# A nanobody against a GyrI-like domain-containing protein

Our target is a GyrI-like domain-containing protein from Blautia.

Target sequence: MTAERRIVPLCFGPGWPEVPQAWGWHVRIIYLPPATIAASHYIGDDPELHANALIDNFVKERALEKVKPDLRCFGFNHPNPVDETGYHGYEAWVTIPADLEIPAPLEKKQFNGGLYAAHMISFGSFNEWDAFLEWIMKNKKYEFAGDLQDQEHMCGLMEEHLNFYNHIAHDVDLDHLQLDLLMPIRERKDNQNRDVGGG

Starting nanobody, numbered sequentially along the chain: QVQLVESGGGLVQPGGRLRLSCAASGFTSIPFFMQWYRQSPGTERELVAAILSFGDRTDYGDSVKGRFTISRDNAKTTVYLEMNSLKPEDTATYYCSAMTVHREYWGRGTQVTVSS

Backbone model:
Amino acid sequence: MTAERRIVPLCFGPGWPEVPQAWGWHVRIIYLPPATIAASHYIGDDPELHANALIDNFVKERALEKVKPDLRCFGFNHPNPVDETGYHGYEAWVTIPADLEIPAPLEKKQFNGGLYAAHMISFGSFNEWDAFLEWIMKNKKYEFAGDLQDQEHMCGLMEEHLNFYNHIAHDVDLDHLQLDLLMPIRERKDNQNRDVGGG
Amino acid sequence: QVQLVESGGGLVQPGGRLRLSCAASGFTSIPFFMQWYRQSPGTERELVAAILSFGDRTDYGDSVKGRFTISRDNAKTTVYLEMNSLKPEDTATYYCSAMTVHREYWGRGTQVTVSS
């Protein structure tokens, strides 16, 4: 981790400051609805760049925002890097109408949604994953709900590119890109009995 | 520099026991979880067991449930695999792995052979 480039949906270079967690750090609990998605998956060098470029082109060519104005974009390593070369995989998603035909090599998939913890970062502040994971491990109400056997898909850990359409439509500077770090969660069973008298 | 070093493999008779250890060093933050995989020649790697860094969740492959136990010494970042009631089909190279959100780390593996 110490010498590796930060792995991001847009694959842009270094220079972003690490954000101290002395103030302003917080986690939201959100529900992500089920959705049909178009997936782009690339394995090789700069996989975020390649996977996201296919999604960006698809969105622009189809004017997807006109038929899906609430479109959302997600991404995750698939597979995670296993060395310092940068060779790895990335899968990028955009939500689509269920009936929309999509071109190869994009793949139509179903996202089941569910309860998530979300922590917003500025682009490049991926070191905040460490504190975010520590937060869930110490959390008394929620626990990590990802499938430990699904490591090729990061056990459900992913990121959302916030304001995705406006960034690609207006060539917004990467310095202003924001992401949600996302982790699947569920309530701990002990906490589900909040009041033994009031049930 | 991150290193994962497996030990405790060897030759054992059917019905026997072994304890594998994975000593992790060089991490700047605790990995999200650690795990054991195994692989026999001509097969894909198979998840054996996984444990979250702070120890309240474990998971096991179906073929080892009830026979194998994963545990962790949080103070030393060492992960163990206690293997009981070993069978010839457990013969494989066993790999320790650690997952961070940025990268997976793998050990070199230790051989376990279950044979008469």
């Amino acid at each position: 981790m110490t010498a590796e480039r930060r792995i991001v949906p847009l694959c842009f270079g270094p220079g972003w400051p690490e954000v101290p967690q002395a103030w302003g750090w917080h986690v939201r609990i959100i529900y992500l609805p089920p959705a049909t998605i178009a997936a782009s998956h690339y394995i090789g060098d700069d996989p975020e760049l390649h996977a996201n470029a296919l999604i960006d082109n698809f969105v622009k060519e189809r004017a997807l925002e006109k038929v899906k104005p609430d479109l959302r974009c997600f991404g995750f390593n698939h597979p995670n890097p296993v060395d310092e070369t940068g060779y790895h995989g990335y899968e990028a998603w955009v939500t689509i109408p269920a009936d929309l035909e999509i071109p190869a090599p994009l793949e139509k998939k179903q996202f089941n949604g569910g309860l998530y913890a979300a922590h917003m970062i500025s682009f490049g502040s991926f070191n905040e994953w460490d504190a975010f994971l520590e937060w869930i491990m110490k959390n008394k109400k929620y626990e990590f709900a990802g499938d430990l056997q699904d490591q090729e898909h990061m056990c459900g850990l992913m990121e959302e590119h916030l304001n995705f359409y406006n960034h690609i439509a207006h060539d917004v500077d990467l310095d202003h890109l924001q992401l949600d770090l996302l982790m699947p969660i569920r309530e701990r069973k002990d906490n589900q009995n909040r009041d033994v008298g009031g049930g | 520099q991150v290193q994962l070093v497996e030990s405790g493999g060897g030759l054992v008779q059917p019905g026997g026991r072994l304890r594998l250890s994975c000593a992790a060093s060089g991490f700047t933050s605790i990995p999200f979880f650690m795990q054991w995989y195994r692989q026999s020649p001509g097969t894909e790697r198979e998840l054996v067991a996984a444990i979250l860094s702070f120890g309240d969740r474990t998971d096991y492959g179906d073929s080892v449930k009830g026979r194998f136990t994963i545990s962790r010494d949080n103070a030393k970042t060492t992960v163990y695999l206690e293997m009981n009631s070993l069978k010839p089909e457990d013969t494989a190279t066993y790999y320790c792995s650690a997952m961070t959100v940025h990268r997976e780390y793998w050990g070199r593996g230790t051989q376990v052979t279950v044979s008469s």

Every structure and outcome we discuss is a computational prediction, untested by experiment.

## The CDR3 loop

Round one makes three changes to the binder: p.Val101Trp, p.His102Val and p.Arg103Leu. Val101 rests on target Trp129 and His102 on target Phe126. Arg103 lies along target Pro81 to Asp83, hydrogen-bonding to the Val82 backbone and forming a salt bridge with Glu84.

Predicted affinity is lower, so the starting design remains our baseline, the best design so far. The pose shifts. Trp101 spreads over target Phe126, Asn127 and Trp129, but Val102 only grazes target Pro81, and Leu103 loses both polar interactions. Those losses may outweigh the added packing.

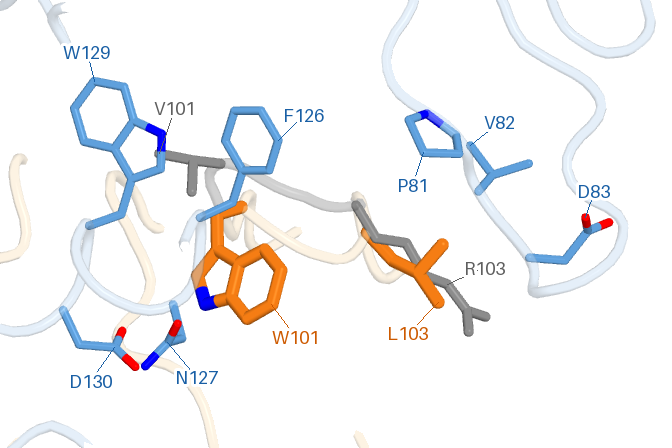
Binder changes p.Arg103Leu and p.Val101Trp near target Val82, Asp83 and Trp129, with old side chains gray, new ones orange and target residues blue. The close-ups each come from a single predicted structure, whose polar contacts are dashed; some don't hold up in repeat predictions, and the text doesn't count them.

Round two tries p.Met99Leu, where the methionine lies against target Met154. The result is lower predicted affinity. Leucine touches target Asn80 instead, perhaps because its shorter, branched side chain cannot reach the hydrophobic partner.

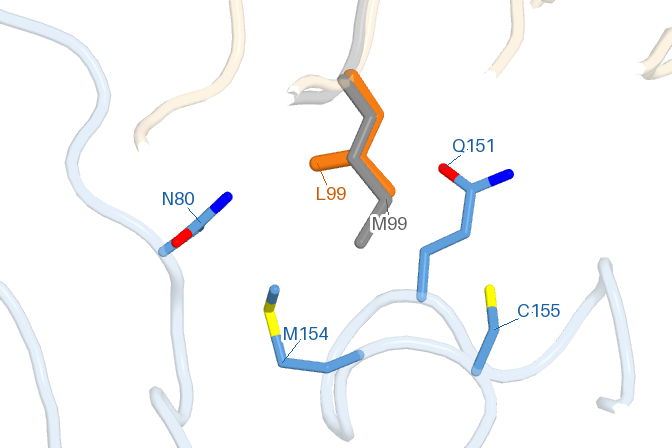
The change p.Met99Leu beside target Asn80 and Met154.

Round three replaces that same methionine, still against target Met154, through p.Met99Phe. Predicted affinity is higher, and this becomes the baseline. The ring keeps target Met154 and adds Gln151, probably filling the space better. Nearby, binder Val101 also reaches Met154, and His102 trades target Phe126 for a hydrogen bond to Asp130. Binder Asp59, however, lets go of target Gln149.

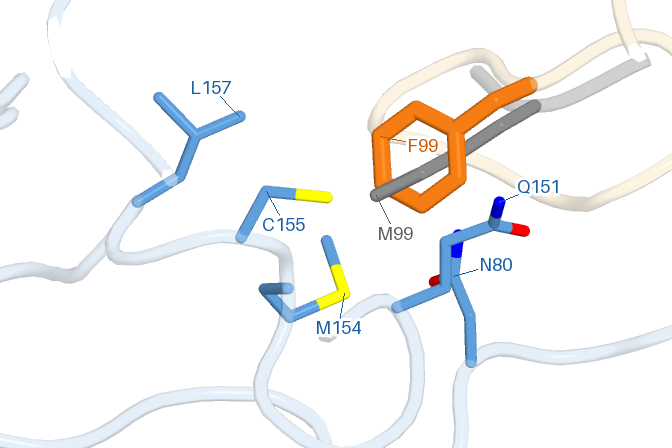
The change p.Met99Phe beside target Gln151 and Met154.

## Position 52 in CDR2

In this baseline, binder Leu52 leans on target Leu148. Round four removes the side chain with p.Leu52Gly, and predicted affinity comes out lower. Glycine holds no lasting contact with the target. Lost hydrophobic packing is the likely cost, though a more flexible loop could contribute.

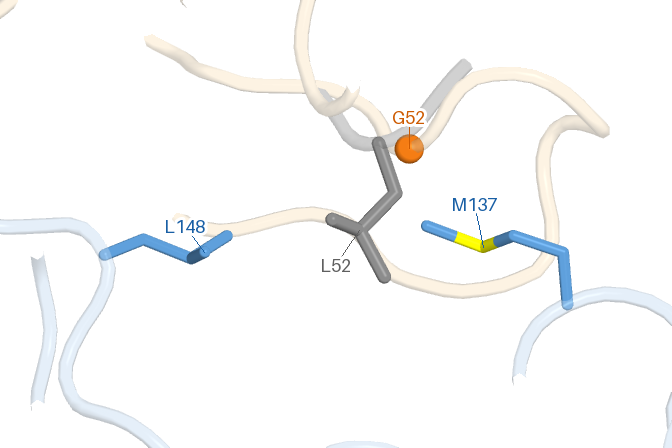
The change p.Leu52Gly near target Met137 and Leu148.

What about putting an isomer of leucine next to target Leu148? Round five is p.Leu52Ile. Predicted affinity is essentially unchanged, so leucine stays. Isoleucine touches both target Phe144 and Leu148, while binder Phe32 loses target Leu157. The gain and loss may cancel.

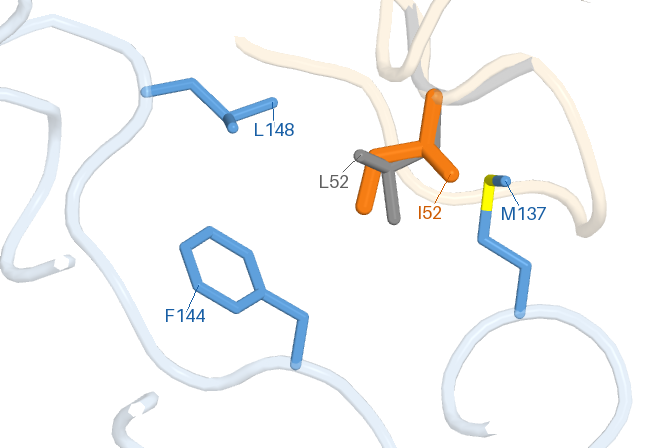
The change p.Leu52Ile near target Phe144 and Leu148.

Round six, p.Leu52Met, swaps the leucine on target Leu148 for an unbranched chain. We get about the same predicted affinity and keep the baseline. Methionine settles on target Phe144, while binder Phe99 picks up target Leu157 and binder Glu104 meets target Gln151. Position 52 seems to need hydrophobic bulk more than a particular shape.

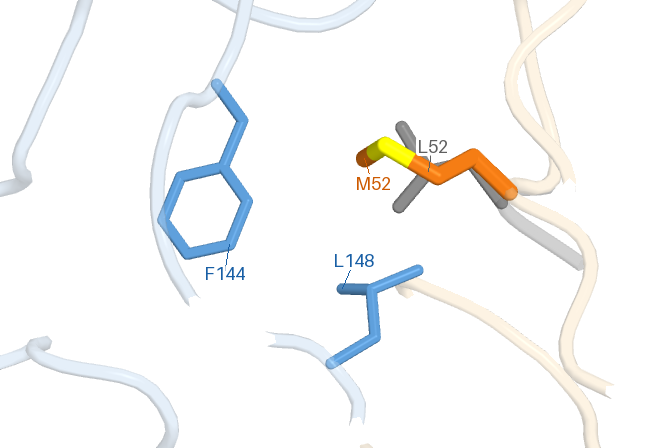
The change p.Leu52Met near target Phe144 and Leu148.

## Around target Asn80

Round seven is p.Thr100Leu, at a residue whose backbone hydrogen-bonds to target Asn80. This gives lower predicted affinity. Leucine merely brushes Asn80, and binder Val101 takes over the backbone bond while moving from target Met154 to Leu157. The hydrogen bonds from His102 to target Asp130 and from Arg103 to target Val82 disappear. A residue that binds through its backbone can apparently still matter for how its neighbours sit.

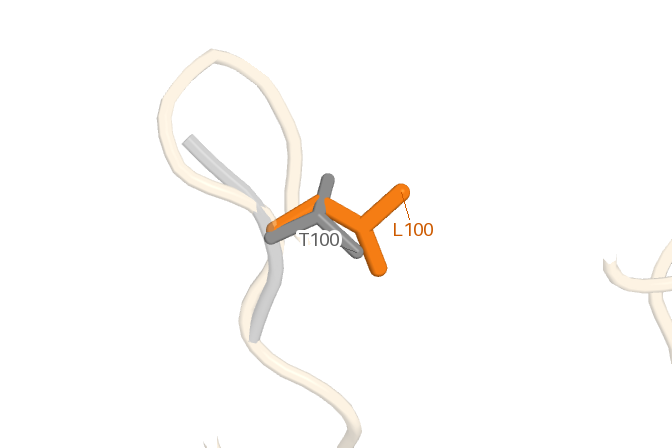
The change p.Thr100Leu in the binder.

Round eight pairs p.Thr58Ala with p.Glu104Thr. Thr58, in CDR2, has no stable target contact. Glu104 rests against target Asn80 and shares a backbone-to-backbone hydrogen bond with Pro81.

The pair has higher predicted affinity, and both changes enter the baseline. Thr104 keeps the backbone bond and adds a hydrogen bond to target Asn80, whose amide suits a small polar partner. Binder His102 returns from target Asp130 to Phe126. Since Ala58 also lacks a stable contact, Thr104 is the likelier cause, but neither change is tested alone.

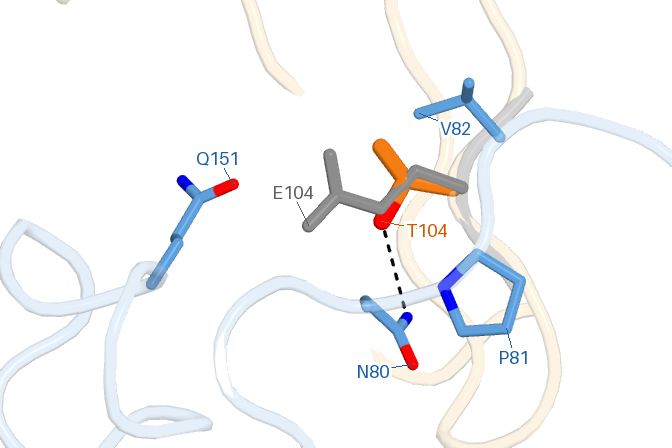
The change p.Glu104Thr beside target Asn80 and Pro81.

## The aromatic pair in CDR1

Round nine combines p.Phe32Trp and p.Phe33Tyr. Phe32 sits in a hydrophobic patch of target Leu133, Met137, Phe144 and Leu157, and Phe33 meets target Leu148, Gln151 and Cys155.

With the larger side chains, predicted affinity is lower, so both phenylalanines stay. Trp32 gains target Ile136 but gives up Leu157, and Tyr33 loses target Gln151. The original rings probably fit better, although we cannot say which replacement is responsible.

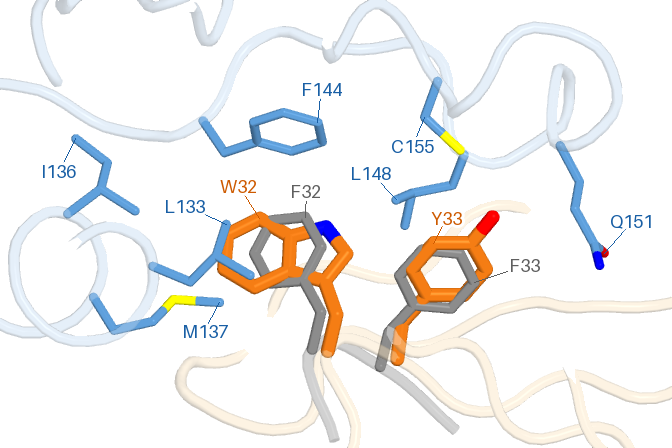
The changes p.Phe32Trp and p.Phe33Tyr among target Leu133, Ile136, Phe144 and Leu148.

## Charged positions in CDR2 and CDR3

Round ten brings p.Asp56Val, p.His102Val and p.Arg103Tyr. Asp56 has no persistent partner, and His102 touches target Phe126 and Trp129. Arg103 lies on target Val82 and Asp83 and pairs with the charge of Glu84.

Predicted affinity is lower than the baseline's. Val56 finds no partner either, and Val102 leaves the aromatic residues. Tyr103 lies over target Pro81, Asp83 and Glu84, with a backbone bond to Asn80, but cannot form a salt bridge. A neutral ring plausibly suits this acidic stretch less well.

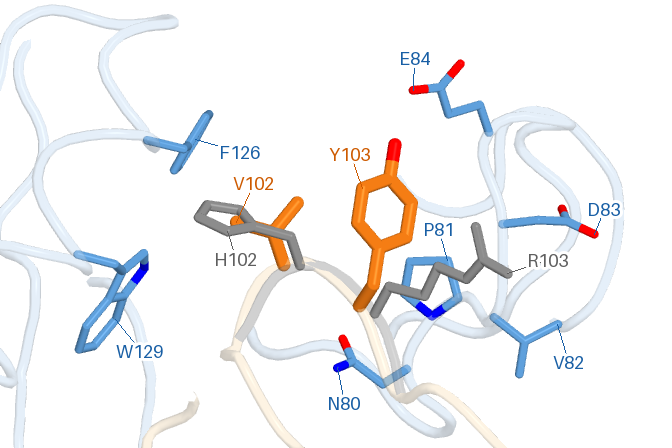
The changes p.Arg103Tyr and p.His102Val near target Asp83, Glu84, Phe126 and Trp129.

In round eleven we have p.Asp59Tyr, p.Arg103Phe and p.Thr104Ile. Asp59 touches target Leu148, close to the like charge of Asp147. Arg103 has its salt bridge to target Glu84, and Thr104 its hydrogen bonds to target Asn80 and Pro81.

Here predicted affinity is far lower. Tyr59 hydrogen-bonds to target Gln149, but binder Tyr60 loses its backbone bond to that residue, and binder Arg57 comes off target Leu148. Phe103 and Ile104 stay in contact, without the salt bridge or the Asn80 hydrogen bond. Losing several polar anchors together may explain the size of the drop.

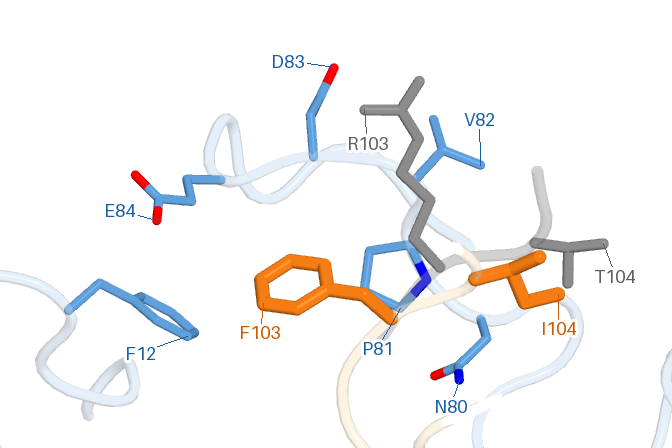
The changes p.Arg103Phe and p.Thr104Ile along target Asn80 to Glu84.

## Around target Phe126 and Trp129

Round twelve makes one change, p.His102Leu, where histidine contacts target Phe126 and Trp129. Predicted affinity hardly moves, and the baseline stands. Leucine only skims target Asn80, Pro81 and Phe126, which suggests that the histidine's packing contributes little.

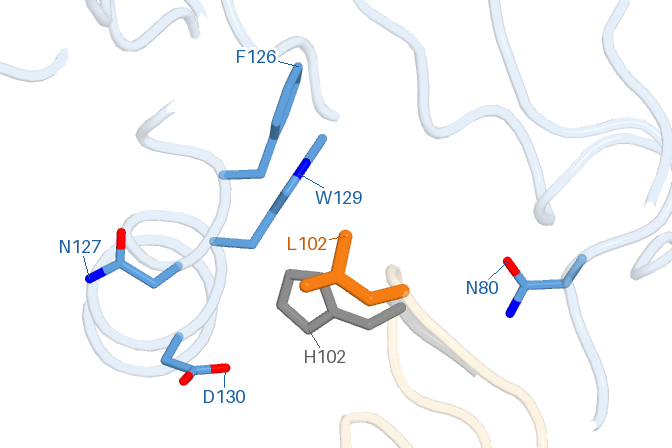
The change p.His102Leu near target Asn80, Phe126 and Trp129.

Round thirteen combines p.Ser53Thr, p.Val101Pro and p.His102Leu. Ser53 makes glancing contact with target Met137, Val101 rests on target Trp129, and His102 touches target Phe126 and Trp129.

Together they give higher predicted affinity, and all three join the baseline. Pro101 nestles against target Trp129, Leu133 and Leu157, with a backbone hydrogen bond to target Asn77. Leu102 lies on target Phe126. Thr53 reaches target Met137 and Trp16, binder Phe27 and Pro31 also gather on Trp16, and binder Ile30 meets target Val19. Proline may stiffen CDR3 while threonine's extra methyl helps extend the interface. Leu102 alone makes little difference, so we suspect the other two, without being able to separate them.

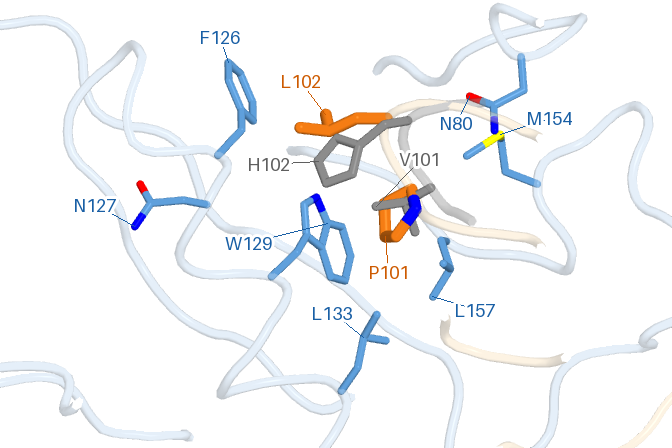
The changes p.Val101Pro and p.His102Leu near target Phe126, Trp129, Leu133 and Leu157.

Round fourteen applies p.Leu102Met to the leucine now on target Phe126. Predicted affinity is about level, so we keep leucine. Methionine makes the same contact, and either hydrophobic chain seems adequate.

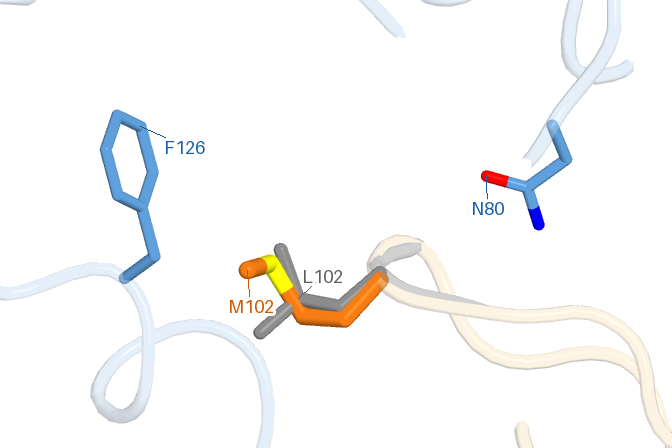
The change p.Leu102Met near target Asn80 and Phe126.

## The flanks of CDR1

Round fifteen pairs p.Phe27Tyr with p.Gln35Arg. Phe27 lies against target Trp16, and Gln35 hydrogen-bonds to target Gln151.

Predicted affinity is lower, and neither change is kept. Tyr27 no longer holds on to the target. Arg35 still bonds to target Gln151 and also presses against it, while binder Phe33 loses that contact. Either the added hydroxyl or crowding by arginine could be to blame.

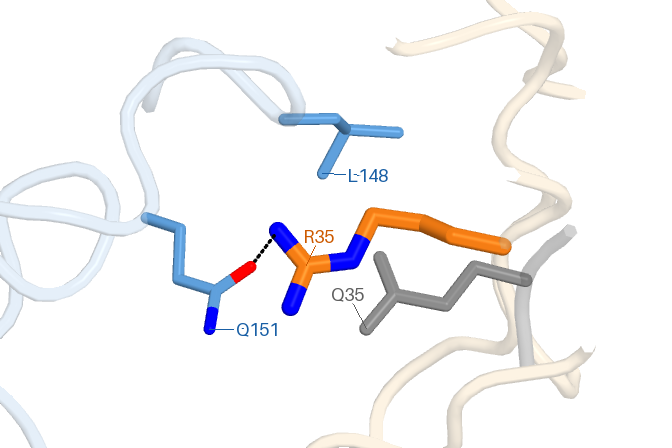
The change p.Gln35Arg beside target Leu148 and Gln151.

## The whole interface

The best design is the one from round thirteen, with far higher predicted affinity than the start. It carries p.Ser53Thr, p.Thr58Ala, p.Met99Phe, p.Val101Pro, p.His102Leu and p.Glu104Thr.

Final sequence: QVQLVESGGGLVQPGGRLRLSCAASGFTSIPFFMQWYRQSPGTERELVAAILTFGDRADYGDSVKGRFTISRDNAKTTVYLEMNSLKPEDTATYYCSAFTPLRTYWGRGTQVTVSS

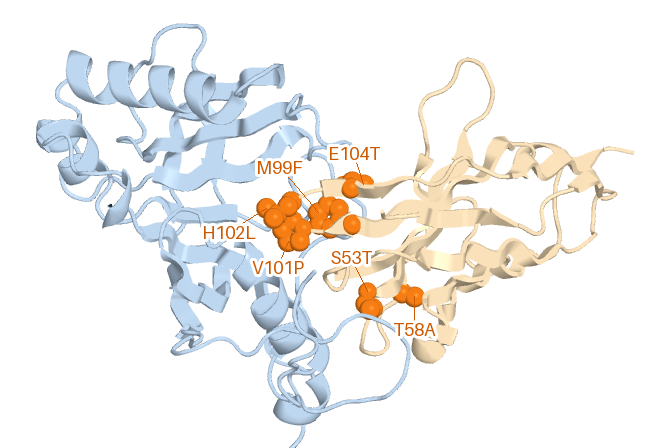
The final complex, with the target pale blue, the binder pale orange and side chains that differ from the start as orange spheres.

So what does this target want? The predictions favor well-fitted hydrophobic side chains on the binder: phenylalanine at 99 against target Met154 and Gln151, phenylalanines at 32 and 33, and leucine or something similar at 52. They also favor Thr53 with Pro101, in a design where CDR1 packs around target Trp16. Position 102 tolerates histidine, leucine or methionine.

Around that packing, they favor polar anchors: Arg103 for target Glu84, Thr104 for target Asn80 and Gln35 for target Gln151, although that evidence comes from combined changes. They argue against glycine at 52, leucine at 99 or 100, enlarging both rings at 32 and 33, and trading the polar anchors of CDR3 for hydrophobic bulk.